Designing an antibody Fv against a CENP-V/GFA domain-containing protein from Pleosporales

Target sequence: MSSSSTTTTTTPSAAPAPAPTTSETYTGSCHCSRFKYSVTQSPPLTDPSCEVVECNCSICARNGYLLIYVKDSDVVFEAGSEDEFKKYTFAPKHAIAHYFCPTCGTSCFAKSTDPGFYGDVKAVNVRTLAGFDLKAVRVKAVDGRSV

Starting Fv, with heavy (HC) and light (LC) chains each numbered sequentially: VH: QVQLQESGPGLVAPSQSLSITCTVSGFSVSVYGINWVRQPPGKGLEWLGMIFLGNFTYYNSALKSRLSISKDNSKSQVFLKMNSLHTDDTARYYCARLAYFAPEYWGQGTTVTVSS VL: DIVLTQSPASLSASVGETVTITCRASGNIMDRVAWYQQKQGKSPQLLVYYADILADGVPSRFSGSGSGTQYSLKINSLQPDDFGSYYCQHISSPSTFGGGTKLEIK

Modelled complex:
Amino acid sequence: MSSSSTTTTTTPSAAPAPAPTTSETYTGSCHCSRFKYSVTQSPPLTDPSCEVVECNCSICARNGYLLIYVKDSDVVFEAGSEDEFKKYTFAPKHAIAHYFCPTCGTSCFAKSTDPGFYGDVKAVNVRTLAGFDLKAVRVKAVDGRSV
Amino acid sequence: QVQLQESGPGLVAPSQSLSITCTVSGFSVSVYGINWVRQPPGKGLEWLGMIFLGNFTYYNSALKSRLSISKDNSKSQVFLKMNSLHTDDTARYYCARLAYFAPEYWGQGTTVTVSS
Amino acid sequence: DIVLTQSPASLSASVGETVTITCRASGNIMDRVAWYQQKQGKSPQLLVYYADILADGVPSRFSGSGSGTQYSLKINSLQPDDFGSYYCQHISSPSTFGGGTKLEIK
Repeated sequence: MSSSSTTTTTTPSAAPAPAPTTSETYTGSCHCSRFKYSVTQSPPLTDPSCEVVECNCSICARNGYLLIYVKDSDVVFEAGSEDEFKKYTFAPKHAIAHYFCPTCGTSCFAKSTDPGFYGDVKAVNVRTLAGFDLKAVRVKAVDGRSV
Repeated sequence: QVQLQESGPGLVAPSQSLSITCTVSGFSVSVYGINWVRQPPGKGLEWLGMIFLGNFTYYNSALKSRLSISKDNSKSQVFLKMNSLHTDDTARYYCARLAYFAPEYWGQGTTVTVSS
Repeated sequence: DIVLTQSPASLSASVGETVTITCRASGNIMDRVAWYQQKQGKSPQLLVYYADILADGVPSRFSGSGSGTQYSLKINSLQPDDFGSYYCQHISSPSTFGGGTKLEIK
């Protein structure tokens, strides 16, 4: 697996070149495969520095979410599209949408319904991804109930 | 219990760089964004930038060429760097936790004076 | 970038009065407005978020309202502890603050 890539992550006026990063692309799907996608994640899911979040808020607990946060451009659909998911909106002013397959019910991702509030970011359910050992993933439990 | 505490250099010469550390406890910076805000003496609040989930960073447009925000999740720390300081950068610097829709917990701030 | 114009810049009022502070945005900000109170020498404290939702522990005599480009913070029945500075903020990436309103005892 290559780890030699150099990327730019910030634009400070005198900053040195950014450190090299690695990424990996994972395939994912809902259970019935109506939706298939690939997700590019940096660092890779099994890297010790990768933060996979287990939130205990009521929607995350009910769906069993294990989440990573990626840009829309890092998720490429190979079957179906984002618009074909069933959505459930929640949170104040219905600001967050939970996306699930209308055929099999698989909970795939969540995102903001508000373009000005991180609207280009997906919280992707890692349980829908393949090509890695889930037991090797470092899960960070967080208390979403106190928000 | 949620806490944020800023630590910085106090006094810095013009043209040098400023580094401030925000140390947090009672929550994870993996789930919450951290905002940086400053307040010059006797003046209003000015948003500087934020580091959000997935390490995405956002900056005040007028200042972005001089700013860098980063974090170290294992140390529960977020860092603000500002280059090419001017005396106008004299201010109290705050970090604040973003929850859902607003910064709700603020550190007590650290004063930075930019002077010869 | 959105510019927020707060008015008035300063305001004198007596205990027991009701005051309203306004925040006008240079474009539609879709209710992404927070309001803060800042007392002399202290950190800001969140009062209202998403235009009209009261933060935990904030007395109900505070309320927010508005839509589109115009938003307001109303403080009913002023108490001695309410005097200080008030700021609105557009919660976005990037974000901006209004210029502030200083509320002084008459």

All structures and changes in binding described here are predicted, not measured.

What does HC S28R/Y59F do, when the serine only grazes target K140 and the tyrosine makes no lasting contact?

Prediction: The candidate ranks about level with the start and is set aside. HC R28 forms a salt bridge with target E51 and rests against K140, but HC N73 loses its packing on E51, perhaps offsetting the gain.

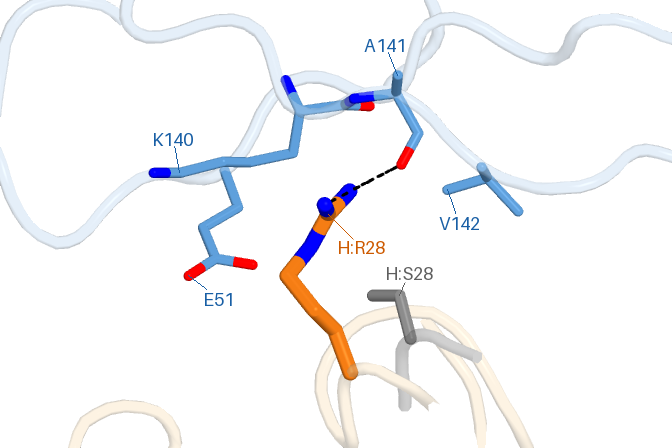
HC S28R near target E51 and K140, with the old side chain gray, the new one orange and the target blue. Each close-up shows one of several predicted models, with close polar atoms joined by dashes; some don't hold up in repeat predictions, and the text doesn't count them.

HC S30 hydrogen-bonds to target E51, and HC F52 lies against target Y118. How does HC S30R/F52D fare?

Prediction: Computed binding goes down. The arginine pairs with E51 but approaches the target's positive K140, while the aspartate still touches Y118. Charge repulsion, loss of the aromatic ring or both may be responsible.

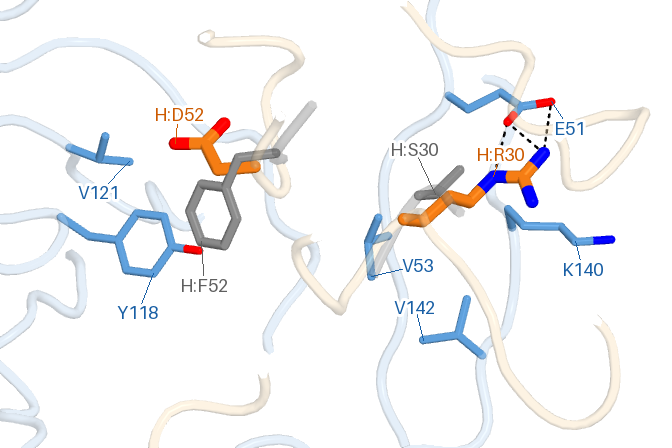
HC S30R/F52D with target E51, Y118 and K140.

What about HC F52W with LC R32Q, changing the ring beside target Y118 and an arginine that salt-bridges target D114 and touches F117?

Prediction: This candidate ranks worse than the start. The tryptophan still meets Y118, but the glutamine offers only a hydrogen bond to D114. Losing the salt bridge and the F117 contact is a likely cost.

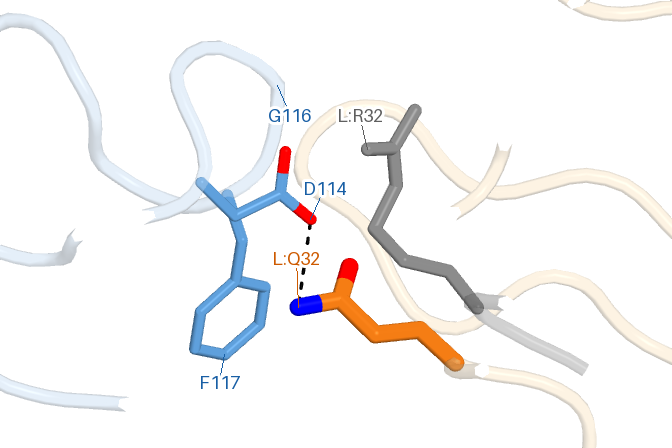
LC R32Q beside target D114 and F117.

HC T57 has no steady partner, while HC Y58 leans on target Y118. What follows from HC T57D/Y58R?

Prediction: Computed binding hardly moves, so the start is retained. The aspartate stays unengaged, and the arginine swaps packing on Y118 for a salt bridge to target D120, apparently an even trade.

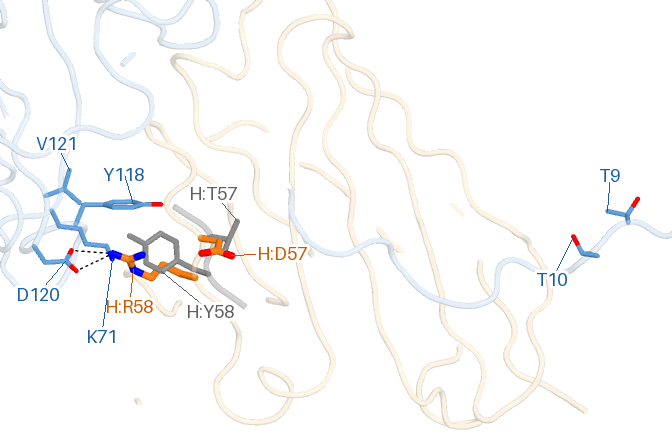
HC T57D/Y58R near target Y118 and D120.

What if HC F52W, beside target Y118, comes with LC R32Y, replacing the arginine at target D114 and F117?

Prediction: The pair comes out behind. The tryptophan reaches target V121 as well as Y118, and the tyrosine touches D114 and F117 without a salt bridge. This suggests that the charge matters, though neither edit is tested alone.

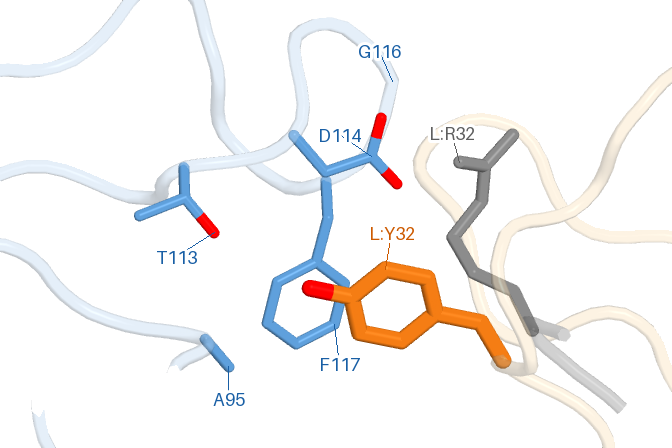
LC R32Y with target D114 and F117.

How does HC S28T with LC S93K compare, given that the first serine just brushes target K140 and the second target G116 and Y118?

Prediction: It ranks about the same, and neither edit is kept. The threonine meets K140, and the lysine touches Y118 and pairs with target D120. Losses elsewhere, including HC Y58 against Y118, may cancel these gains.

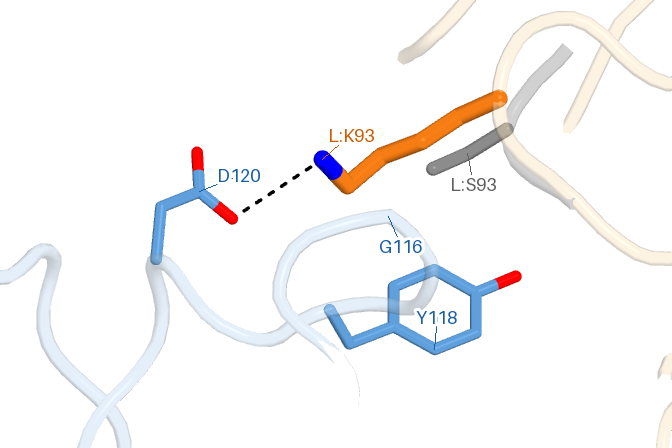
LC S93K near target G116, Y118 and D120.

HC A99 scarcely reaches target V147, and LC M30 has no stable contact. What comes of HC A99R with LC M30K?

Prediction: Computed binding goes up, making this the best design so far. HC R99 settles against target S146, and LC K30 forms a salt bridge with target D114. The pose shifts, and HC Y58 gains a hydrogen bond to target D120. Either edit could help by engaging a previously idle position.

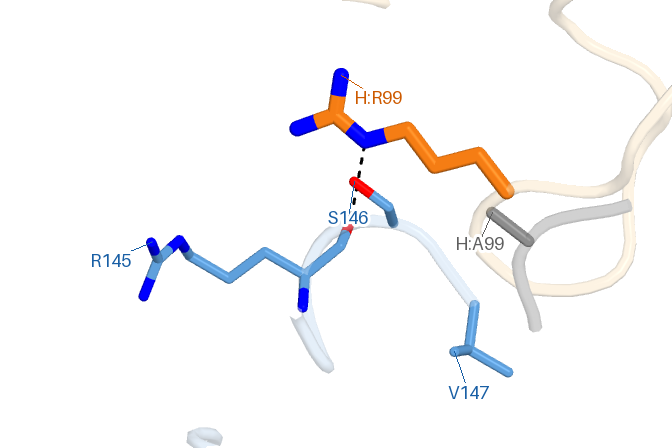
HC A99R beside target R145, S146 and V147.

On this new background, what does HC L53E with LC R32K do? The leucine touches target Y69, and the arginine holds target D114 and F117.

Prediction: The candidate ranks worse. Both new residues keep those contacts, salt bridge included, so the local contacts do not explain it. The shifted pose loses heavy-chain contacts with target S146 and V147, and glutamate may suit the Y69 ring poorly.

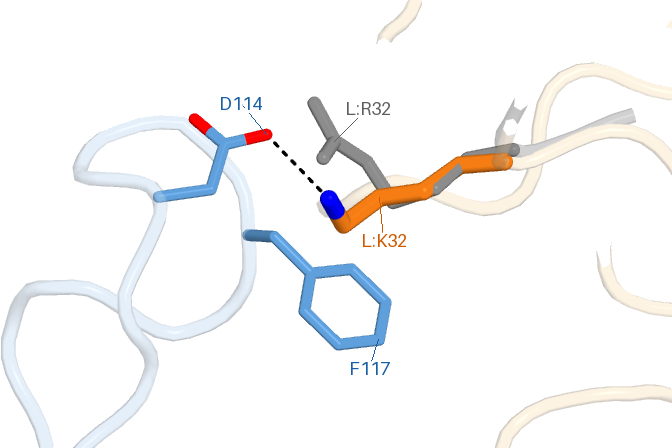
LC R32K with target D114 and F117.

HC L53 rests on target Y69, while HC F56 nestles among target Y69, V70, K71, D120 and V121. How does HC L53W/F56Y rank?

Prediction: It falls far behind the best design so far. The tryptophan keeps Y69, while the tyrosine hydrogen-bonds to the K71 backbone but leaves Y69, D120 and V121. The added hydroxyl or the bulkier neighbour may displace the ring from a snug site.

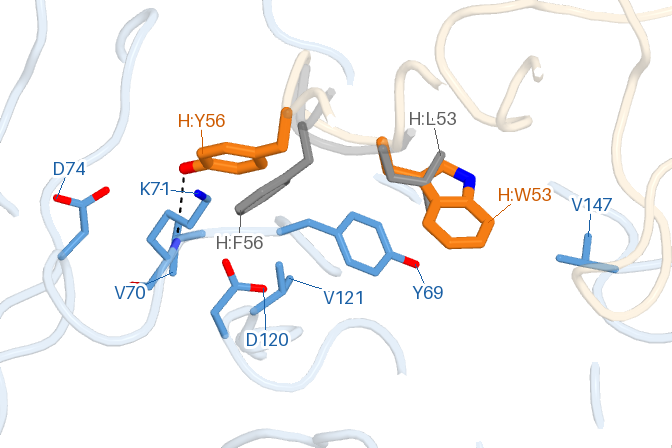
HC L53W/F56Y among target Y69, V70, K71, D120 and V121.

What happens when HC F52W is paired with LC S93T? Both old residues touch target Y118, and the serine also bonds to the target backbone at G116 and Y118.

Prediction: This candidate ranks better, and both edits carry forward. The tryptophan spans target Y69, Y118 and V121 and hydrogen-bonds to Y118, while the threonine adds a bond to the G116 backbone. The larger ring may fill the site better, which would point to the LC R32 edits in its earlier setbacks.

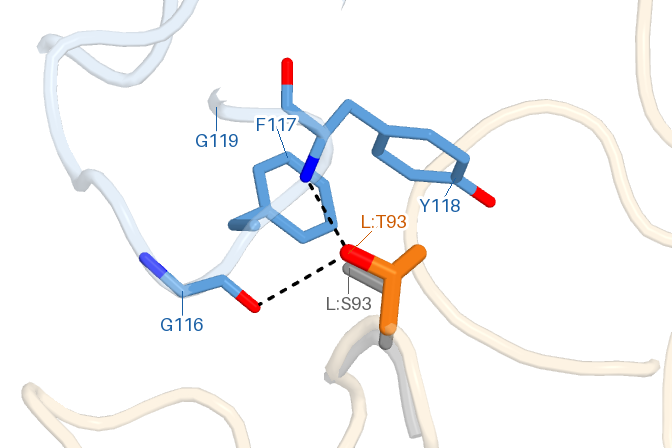
LC S93T alongside target G116 and Y118.

HC R99 touches target V142 and S146 and shares a backbone hydrogen bond with V147, which HC E104 also contacts. Does HC R99K/E104D matter?

Prediction: The ranking barely changes, and the edits are dropped. The lysine hydrogen-bonds to target D143 and S146, and the aspartate stays against V147. Preserved charges and replacement contacts plausibly explain the tie.

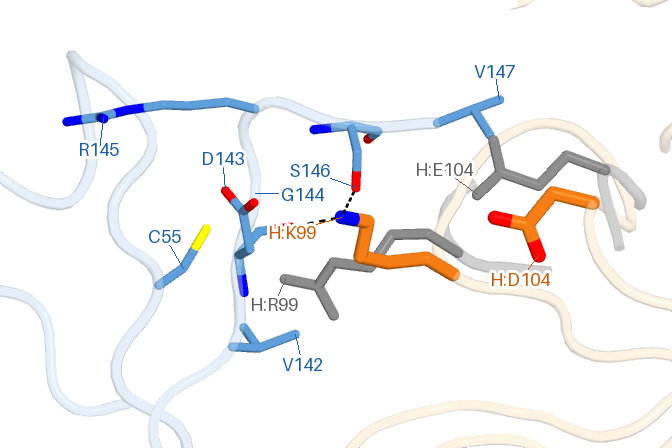
HC R99K/E104D near target D143, S146 and V147.

What about reverting with HC R99A and LC T93S, where the arginine lies along target V142, S146 and V147 and the threonine holds target G116 and Y118?

Prediction: Computed binding drops. The serine keeps the threonine's contacts, but the alanine has no steady partner, and HC Y32 loses S146. Removing the long side chain is therefore the likelier cause.

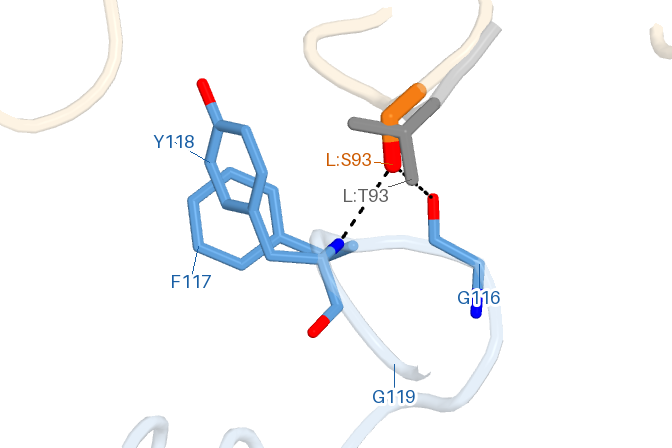
LC T93S beside target G116 and Y118.

HC S28 now lacks a lasting contact, and HC Y100 only skims target Y69, F117, Y118 and V147. Where does HC S28D/Y100N land?

Prediction: It comes out ahead and becomes the best design so far. The aspartate forms a salt bridge with target K140, to which HC S30 now hydrogen-bonds. The asparagine merely brushes target R145, S146 and V147. The charge pair is a plausible reason, though removing the tyrosine may also help HC F101 reach Y118.

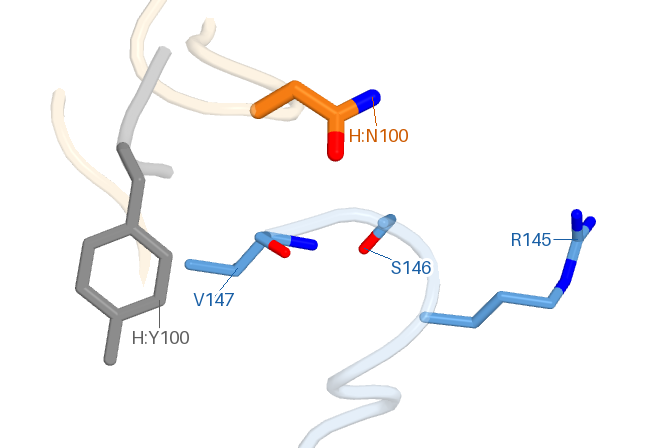
HC Y100N near target R145, S146 and V147, with the old binder laid onto the new pose.

What does HC V31L/N100V change, with the valine against target V53, K140 and V142 and the asparagine loosely beside target R145 to V147?

Prediction: Computed binding holds about steady, so neither edit is adopted. The leucine keeps the same partners. HC V100 meets target F117 and bonds through its backbone to Y118, but HC F101 leaves Y118, possibly balancing the gain.

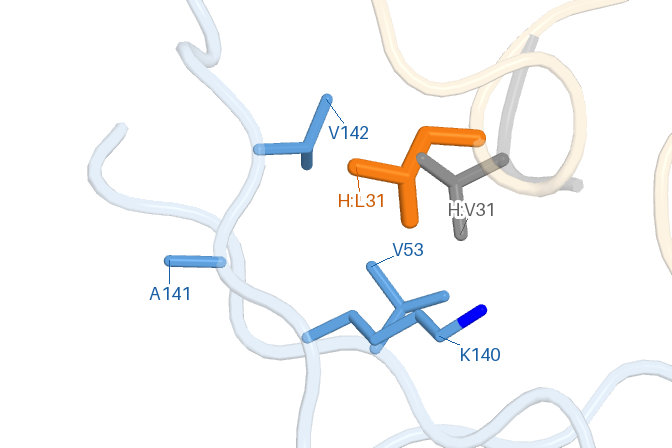
HC V31L with target V53, K140 and V142.

The best design overall carries HC S28D/F52W/A99R/Y100N and LC M30K/S93T. It ranks far better than the start, and its interface is predicted with confidence.

Final sequence: VH: QVQLQESGPGLVAPSQSLSITCTVSGFDVSVYGINWVRQPPGKGLEWLGMIWLGNFTYYNSALKSRLSISKDNSKSQVFLKMNSLHTDDTARYYCARLRNFAPEYWGQGTTVTVSS VL: DIVLTQSPASLSASVGETVTITCRASGNIKDRVAWYQQKQGKSPQLLVYYADILADGVPSRFSGSGSGTQYSLKINSLQPDDFGSYYCQHISTPSTFGGGTKLEIK

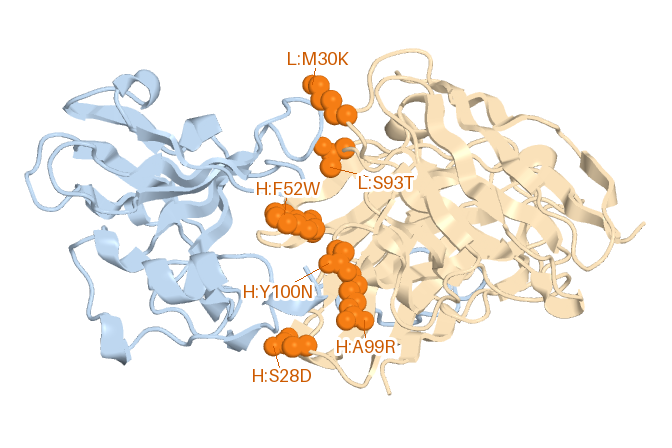
The final complex, with the target pale blue, the binder pale orange and the side chains changed from the start as orange spheres.

What does this target want from a binder?

The predictions favor an aromatic core against target Y69, F117, Y118 and V121, built from HC W52, F56, Y58 and F101, with leucine at HC 53. Around it they favor complementary charges: LC K30 and R32 at target D114, and HC D28 at target K140. LC D31 and D52, never varied, pair with target K93. A long basic side chain at HC 99 suits the stretch around target S146, and a small hydroxyl-bearing one at LC 93 suits the target backbone at G116 and Y118.

The predictions disfavor candidates that replace LC R32, put an acid at HC 52 or 53, shrink HC 99 to alanine or, above all, combine HC L53W/F56Y. Because the edits come in pairs, each single-position preference is an inference. A new salt bridge brings no predicted gain in several candidates that also give up existing packing.